Student: The target is a DUF4254 domain-containing protein from Nocardia: MSWADFHARTDILHTVLDRVARSRLPLNPADPTLFEGLPELERLFGGVDGVLLALRARWQNHLDVKLEHALAQGKSVPQVVHELTAEQPALRAILDAFDTDRLYYRRPRARALAG

The starting binder is a nanobody: EVQLQASGGGFVQPGGSLRLSCAASGYTGALEYVGWFRQAPGKEREFVSAIEWRLDGNTYYADSVKGRFTISRDNSKNTVYLQMNSLRAEDTATYYCAPLSEEDDNDPAALMKYWGQGTQVTVSS

How does it sit?

Tutor: Every structure and effect here is predicted, with no measurements behind it. Numbering is sequential along each chain, not by an antibody scheme. The binder's framework residues Phe37 and Phe47 rest against target Trp3, while its Tyr60 meets target Met1, Phe6 and Arg9. Of its binding loops, CDR1 and CDR2 reach the helix carrying target Asp64, and CDR3 spans from target Trp3 to His62.

Student: Binder Asn106, in CDR3, lies against target Trp3. How would binding shift on changing asparagine 106 to tyrosine?

Tutor: It is predicted to stay about level, so the start remains our working design. Tyrosine leaves target Trp3 and only grazes His7, suggesting that the original contact contributes little.

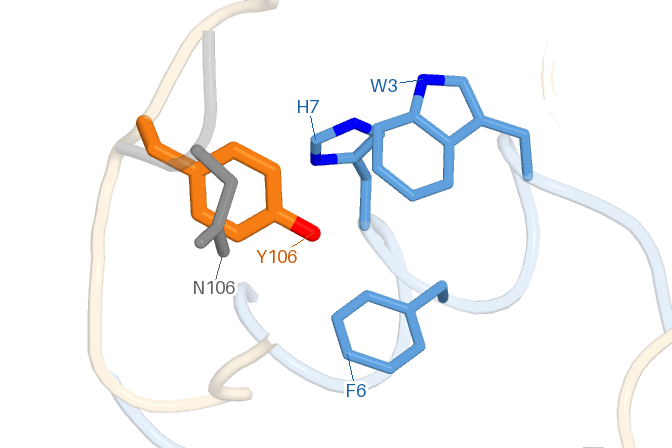
Asparagine 106 to tyrosine, with the old side chain gray, the new one orange, and target Trp3, Phe6 and His7 blue. These views use one predicted model apiece and draw its polar contacts as dashes; the text goes by what most predictions agree on, which may be fewer bonds.

Student: Binder Asn58, in CDR2, touches target Met1. If we change asparagine 58 to valine, which way does binding move?

Tutor: Upward, by prediction, and this mutant becomes the working design. Valine still touches target Met1, and its hydrocarbon surface may suit methionine better than a short polar amide does.

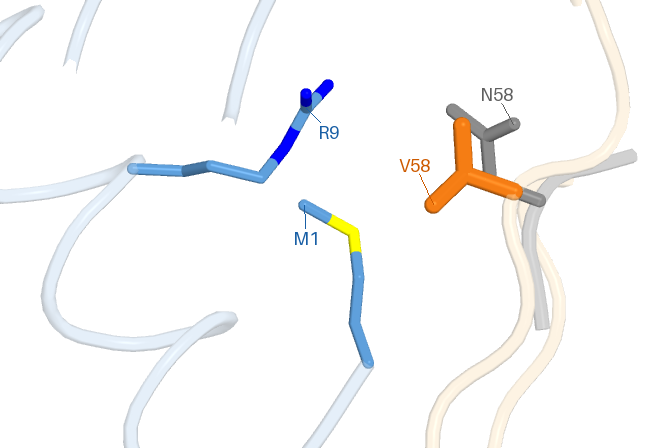
Asparagine 58 to valine, with target Met1 and Arg9.

Student: In CDR1, binder Tyr27 contacts target Asp64 and Glu68, hydrogen-bonding to the former's backbone. In CDR2, Arg54 forms a salt bridge with target Asp64 and a hydrogen bond with Tyr104. What is the impact of tyrosine 27 to phenylalanine plus arginine 54 to serine?

Tutor: Negative, the predictions say. Phenylalanine meets target Val65 and Glu68 but lacks the bonding hydroxyl, and serine finds no stable partner. Either loss could be responsible.

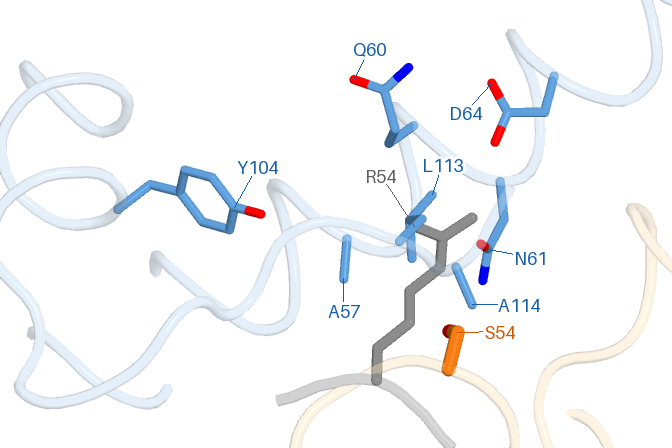
Arginine 54 to serine, with target Gln60, Asn61, Asp64 and Tyr104.

Student: Binder Asp105, in CDR3, has no lasting target contact. Should we expect improvement from aspartate 105 to arginine?

Tutor: No, expect a steep decline. The mutant cannot be placed reliably on the target. Reversing the charge might disturb the loop, but the contacts offer no explanation.

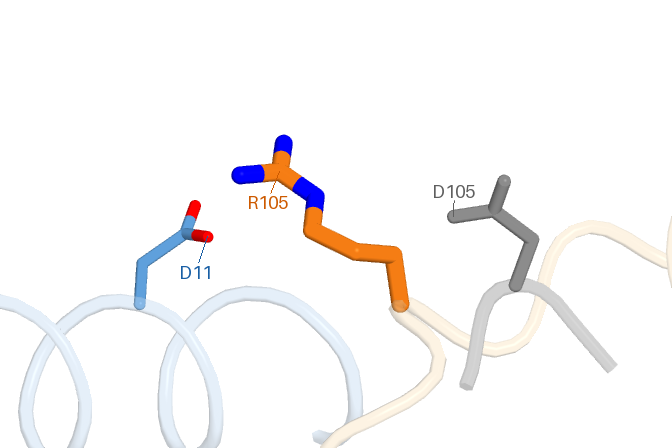
Aspartate 105 to arginine, with target Asp11.

Student: Binder Glu103, in CDR3, pairs with target Arg58 and hydrogen-bonds to His62. How would binding respond to glutamate 103 to tyrosine?

Tutor: It is predicted to weaken. Tyrosine lies against target Leu13, Leu17, Leu55 and Arg58, with hydrogen bonds to His14 and Ala54, while binder Glu32 takes up a salt bridge to target Arg58. All this apparently fails to replace glutamate's own polar pairing.

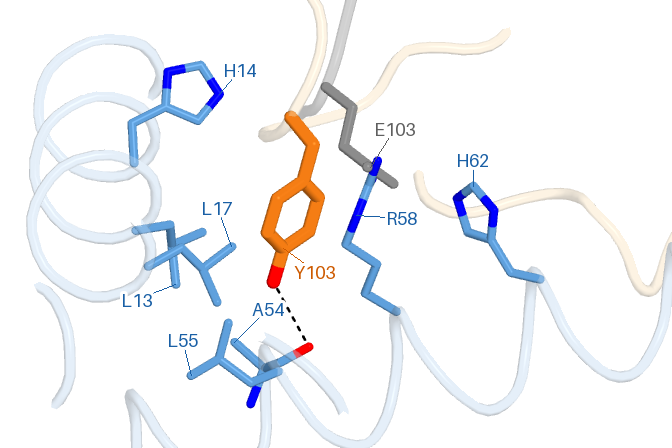
Glutamate 103 to tyrosine, with target Leu13, Leu17, Arg58 and His62.

Student: Binder Leu55, in CDR2, rests on target Ala57, and binder Asn106 now just brushes target Trp3 and Phe6. With leucine 55 to proline and asparagine 106 to lysine, where does binding go?

Tutor: Downward, as modelled. Neither new residue holds a contact, and binder Arg54 and Glu103 lose their salt bridges. Proline may distort CDR2, though lysine could share the blame.

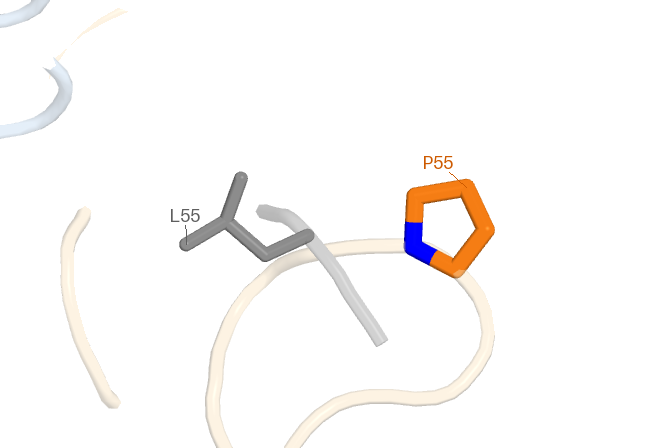
Leucine 55 to proline, with the old binder laid onto the new pose.

Student: In CDR1, Gly29 skims target Asn61 and Asp64, and the backbone of binder Ala30 hydrogen-bonds to that asparagine. How would you describe the effect of glycine 29 to alanine with alanine 30 to serine?

Tutor: The predicted effect is negative. Both new residues touch the target only lightly, the hydrogen bond disappears, and binder Glu32 stops resting on target Asn61. The loop may sit less snugly there.

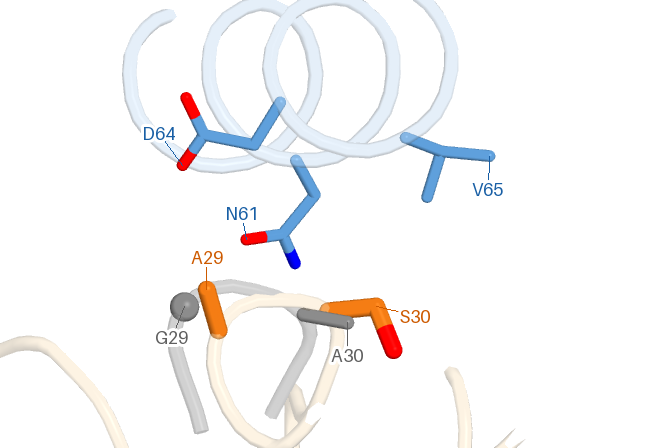
Glycine 29 to alanine and alanine 30 to serine, with target Asn61, Asp64 and Val65.

Student: Binder Asp56, in CDR2, makes a salt bridge with target Arg107. Should aspartate 56 to tyrosine help, together with glycine 29 to alanine at that lightly touching CDR1 site?

Tutor: No, expect a decline. Alanine settles against target Asp64 and tyrosine against target Leu53. Losing the charge pair is a plausible cost, though this mutant cannot separate the changes.

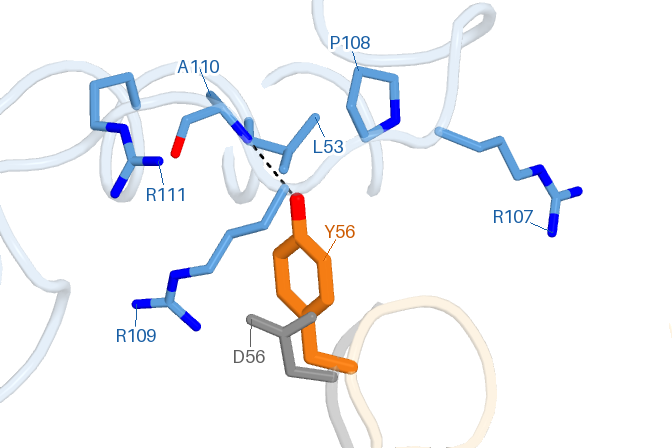
Aspartate 56 to tyrosine, with target Leu53 and Arg107.

Student: Binder Ala30 has its backbone bond to target Asn61, and Ser101 in CDR3 grazes target Phe6. How would binding shift with alanine 30 to serine and serine 101 to alanine?

Tutor: It is predicted to weaken greatly, leaving no dependable binding arrangement. These small residues may help shape their loops, but there are no new contacts to interpret.

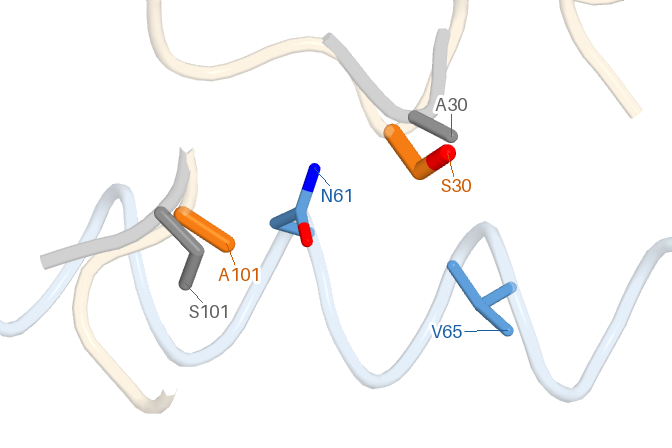
Alanine 30 to serine and serine 101 to alanine, laid onto the earlier design's pose beside target Asn61 and Val65.

Student: Binder Arg54 engages target Asp64 and Tyr104, and binder Asp56 engages target Arg107. Suppose the working design acquires arginine 54 to tyrosine and aspartate 56 to glutamine. Which direction then?

Tutor: Downward, in the predictions. Tyrosine merely brushes target Arg107, Pro108 and Arg111, and glutamine has no regular partner. Neutral residues seem poor substitutes opposite these target charges.

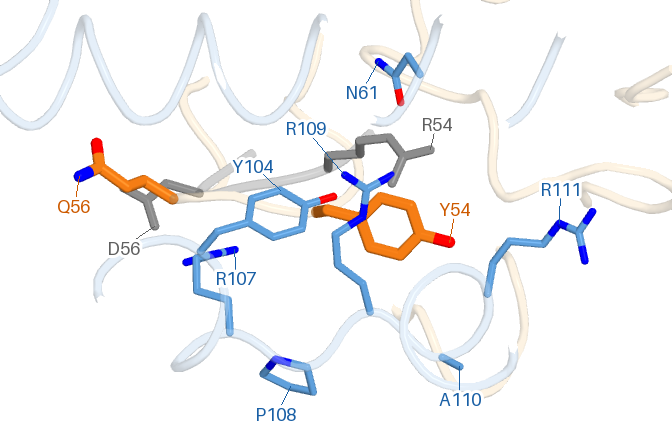
Arginine 54 to tyrosine and aspartate 56 to glutamine, with target Tyr104, Arg107, Pro108 and Arg111.

Student: What is the impact of aspartate 56 to asparagine alone, at the bridge to target Arg107?

Tutor: It is computed to be negative. Asparagine keeps no stable contact, although binder Arg54 gains a hydrogen bond to target Asn61. Since asparagine is about aspartate's size but neutral, this points to the charge itself as useful.

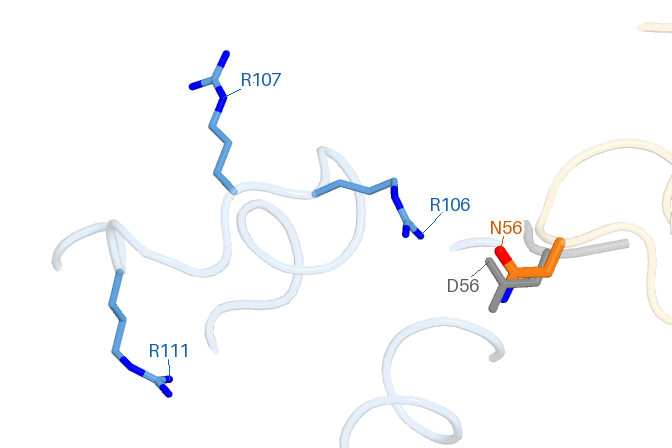
Aspartate 56 to asparagine, with target Arg106, Arg107 and Arg111.

Student: Binder Leu55 meets target Ala57, and binder Glu103 holds target Arg58 and His62. Would leucine 55 to methionine with glutamate 103 to glycine improve things?

Tutor: No, expect a large drop, with no trustworthy placement on the target. Glycine removes the acidic group and may loosen CDR3, but methionine's part is unknown.

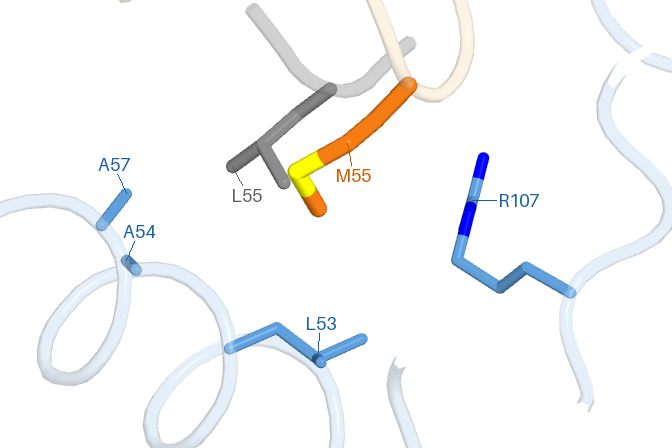
Leucine 55 to methionine, with target Leu53, Ala57 and Arg107.

Student: In CDR2, Asp56 pairs with target Arg107, and binder Thr59 bonds backbone to backbone with target Met1. How would binding respond to aspartate 56 to tyrosine and threonine 59 to proline?

Tutor: It is expected to weaken sharply, and how the mutant sits is uncertain. Tyrosine removes the charge, while proline restricts the backbone and lacks an amide hydrogen to donate. Both could hurt.

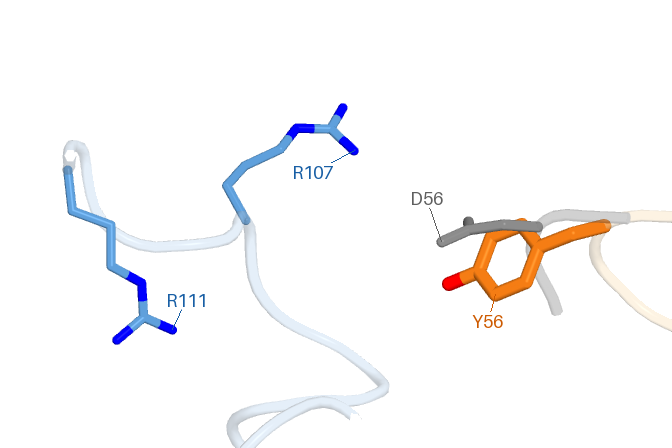
Aspartate 56 to tyrosine, with target Arg107 and Arg111.

Student: Binder Glu102, in CDR3, touches target Leu13 and pairs with target Arg58, while binder Arg54 holds target Asp64 and Tyr104. Where would arginine 54 to serine plus glutamate 102 to asparagine take binding?

Tutor: Far downward, by prediction. Asparagine reaches target Thr10, Leu13, His14 and Arg58, but serine is unengaged, and binder Leu55 and Asp56 lose their partners. Giving up salt bridges in both loops probably explains the size of the fall.

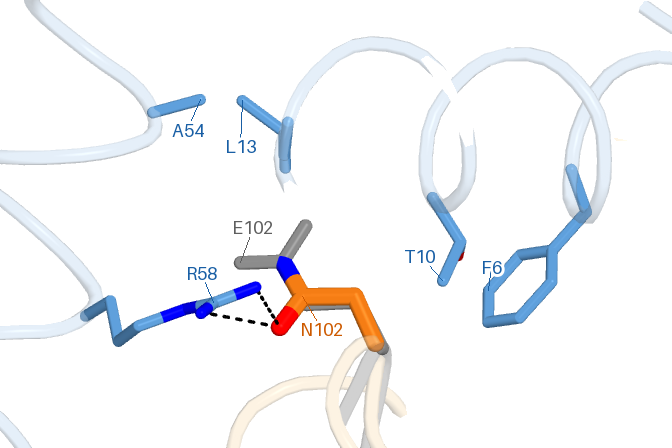
Glutamate 102 to asparagine, with target Thr10, Leu13 and Arg58.

Student: Binder Val58 lies against target Met1. How would you describe the impact of valine 58 to arginine?

Tutor: Positive, as modelled, so this becomes the working design. Arginine contacts target Met1 and Arg9, and binder Glu102 gains contact with target Phe6 and Arg9. Two positive charges close together should repel, but the glutamate may offset that, while arginine's hydrocarbon stem may serve as valine does.

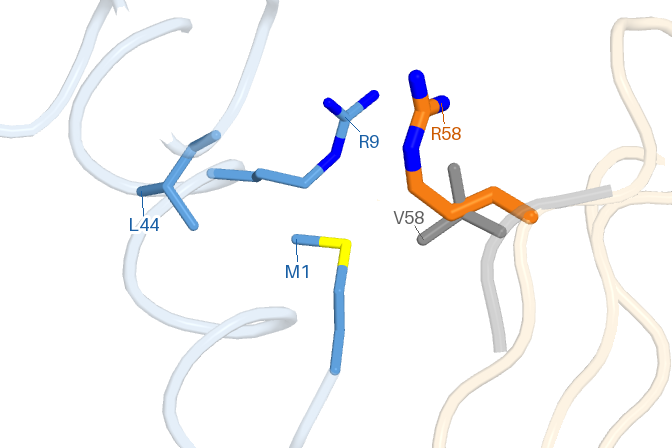
Valine 58 to arginine, with target Met1, Arg9 and Leu44.

Student: Binder Tyr33, in CDR1, leans on target Phe6, and binder Arg54 still pairs with target Asp64. Should we expect gains from tyrosine 33 to tryptophan with arginine 54 to serine?

Tutor: No, expect a severe decline. Tryptophan keeps target Phe6, but serine holds nothing. Binder Leu55 also leaves target Ala57, and binder Arg58 leaves target Arg9. Every mutant lacking Arg54 fares worse, which suggests it matters, though it is never changed alone.

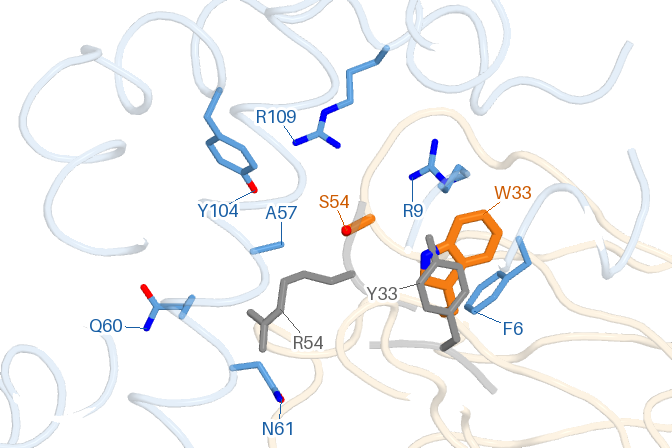
Tyrosine 33 to tryptophan and arginine 54 to serine, with target Phe6, Arg9, Ala57 and Asn61.

Student: In CDR1, Gly29 and Glu32 both graze target Asn61, and the glycine also skims target Asp64. How would binding shift with glycine 29 to alanine and glutamate 32 to threonine?

Tutor: It is predicted to strengthen, and both changes enter the working design. Alanine keeps the same light contacts, while threonine settles against target Asn61. A shorter, neutral side chain may fit that helix better, but neither change is tested alone.

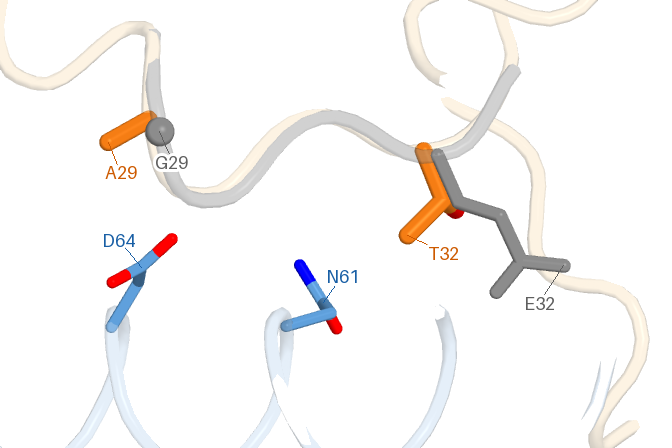
Glycine 29 to alanine and glutamate 32 to threonine, with target Asn61 and Asp64.

Student: Which design is best overall?

Tutor: The one carrying glycine 29 to alanine, glutamate 32 to threonine and asparagine 58 to arginine, reached through valine. Its predicted binding is far better than the start's, and its interface is confidently modelled. Its sequence is: EVQLQASGGGFVQPGGSLRLSCAASGYTAALTYVGWFRQAPGKEREFVSAIEWRLDGRTYYADSVKGRFTISRDNSKNTVYLQMNSLRAEDTATYYCAPLSEEDDNDPAALMKYWGQGTQVTVSS

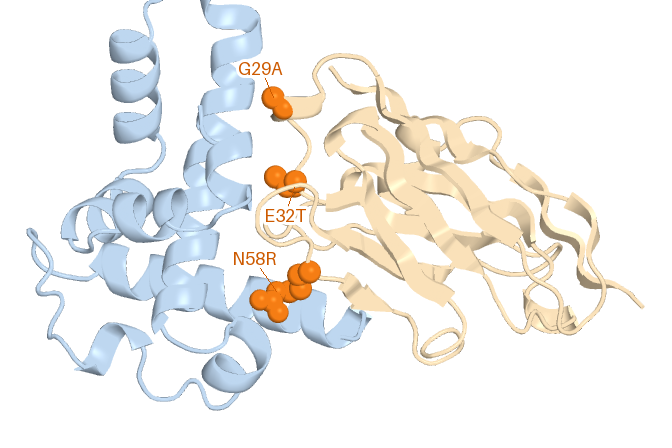
The whole final complex, with the target pale blue, the binder pale orange and the changed side chains as orange spheres.

Student: What does this target want from a binder?

Tutor: The predictions favor matched charges: binder Asp56 facing target Arg107, Glu103 near target Arg58 and His62, and, on the evidence of paired changes only, Arg54 facing target Asp64 and Glu102 near target Arg9. Binder position 58 seems to want hydrocarbon surface against target Met1, with arginine the best tried. In CDR1, they favor Ala29 with Thr32, keeping Ala30's backbone bond to target Asn61.

The best design also retains nonpolar packing, much of it untested: binder Phe37, Phe47 and Leu100 around target Trp3, binder Tyr33 and Tyr60 on target Phe6, and binder Leu55 on target Ala57. The predictions argue against trading salt bridges for aromatic bulk, putting arginine at binder position 105 and, less certainly, introducing serine at position 30 or proline into CDR2.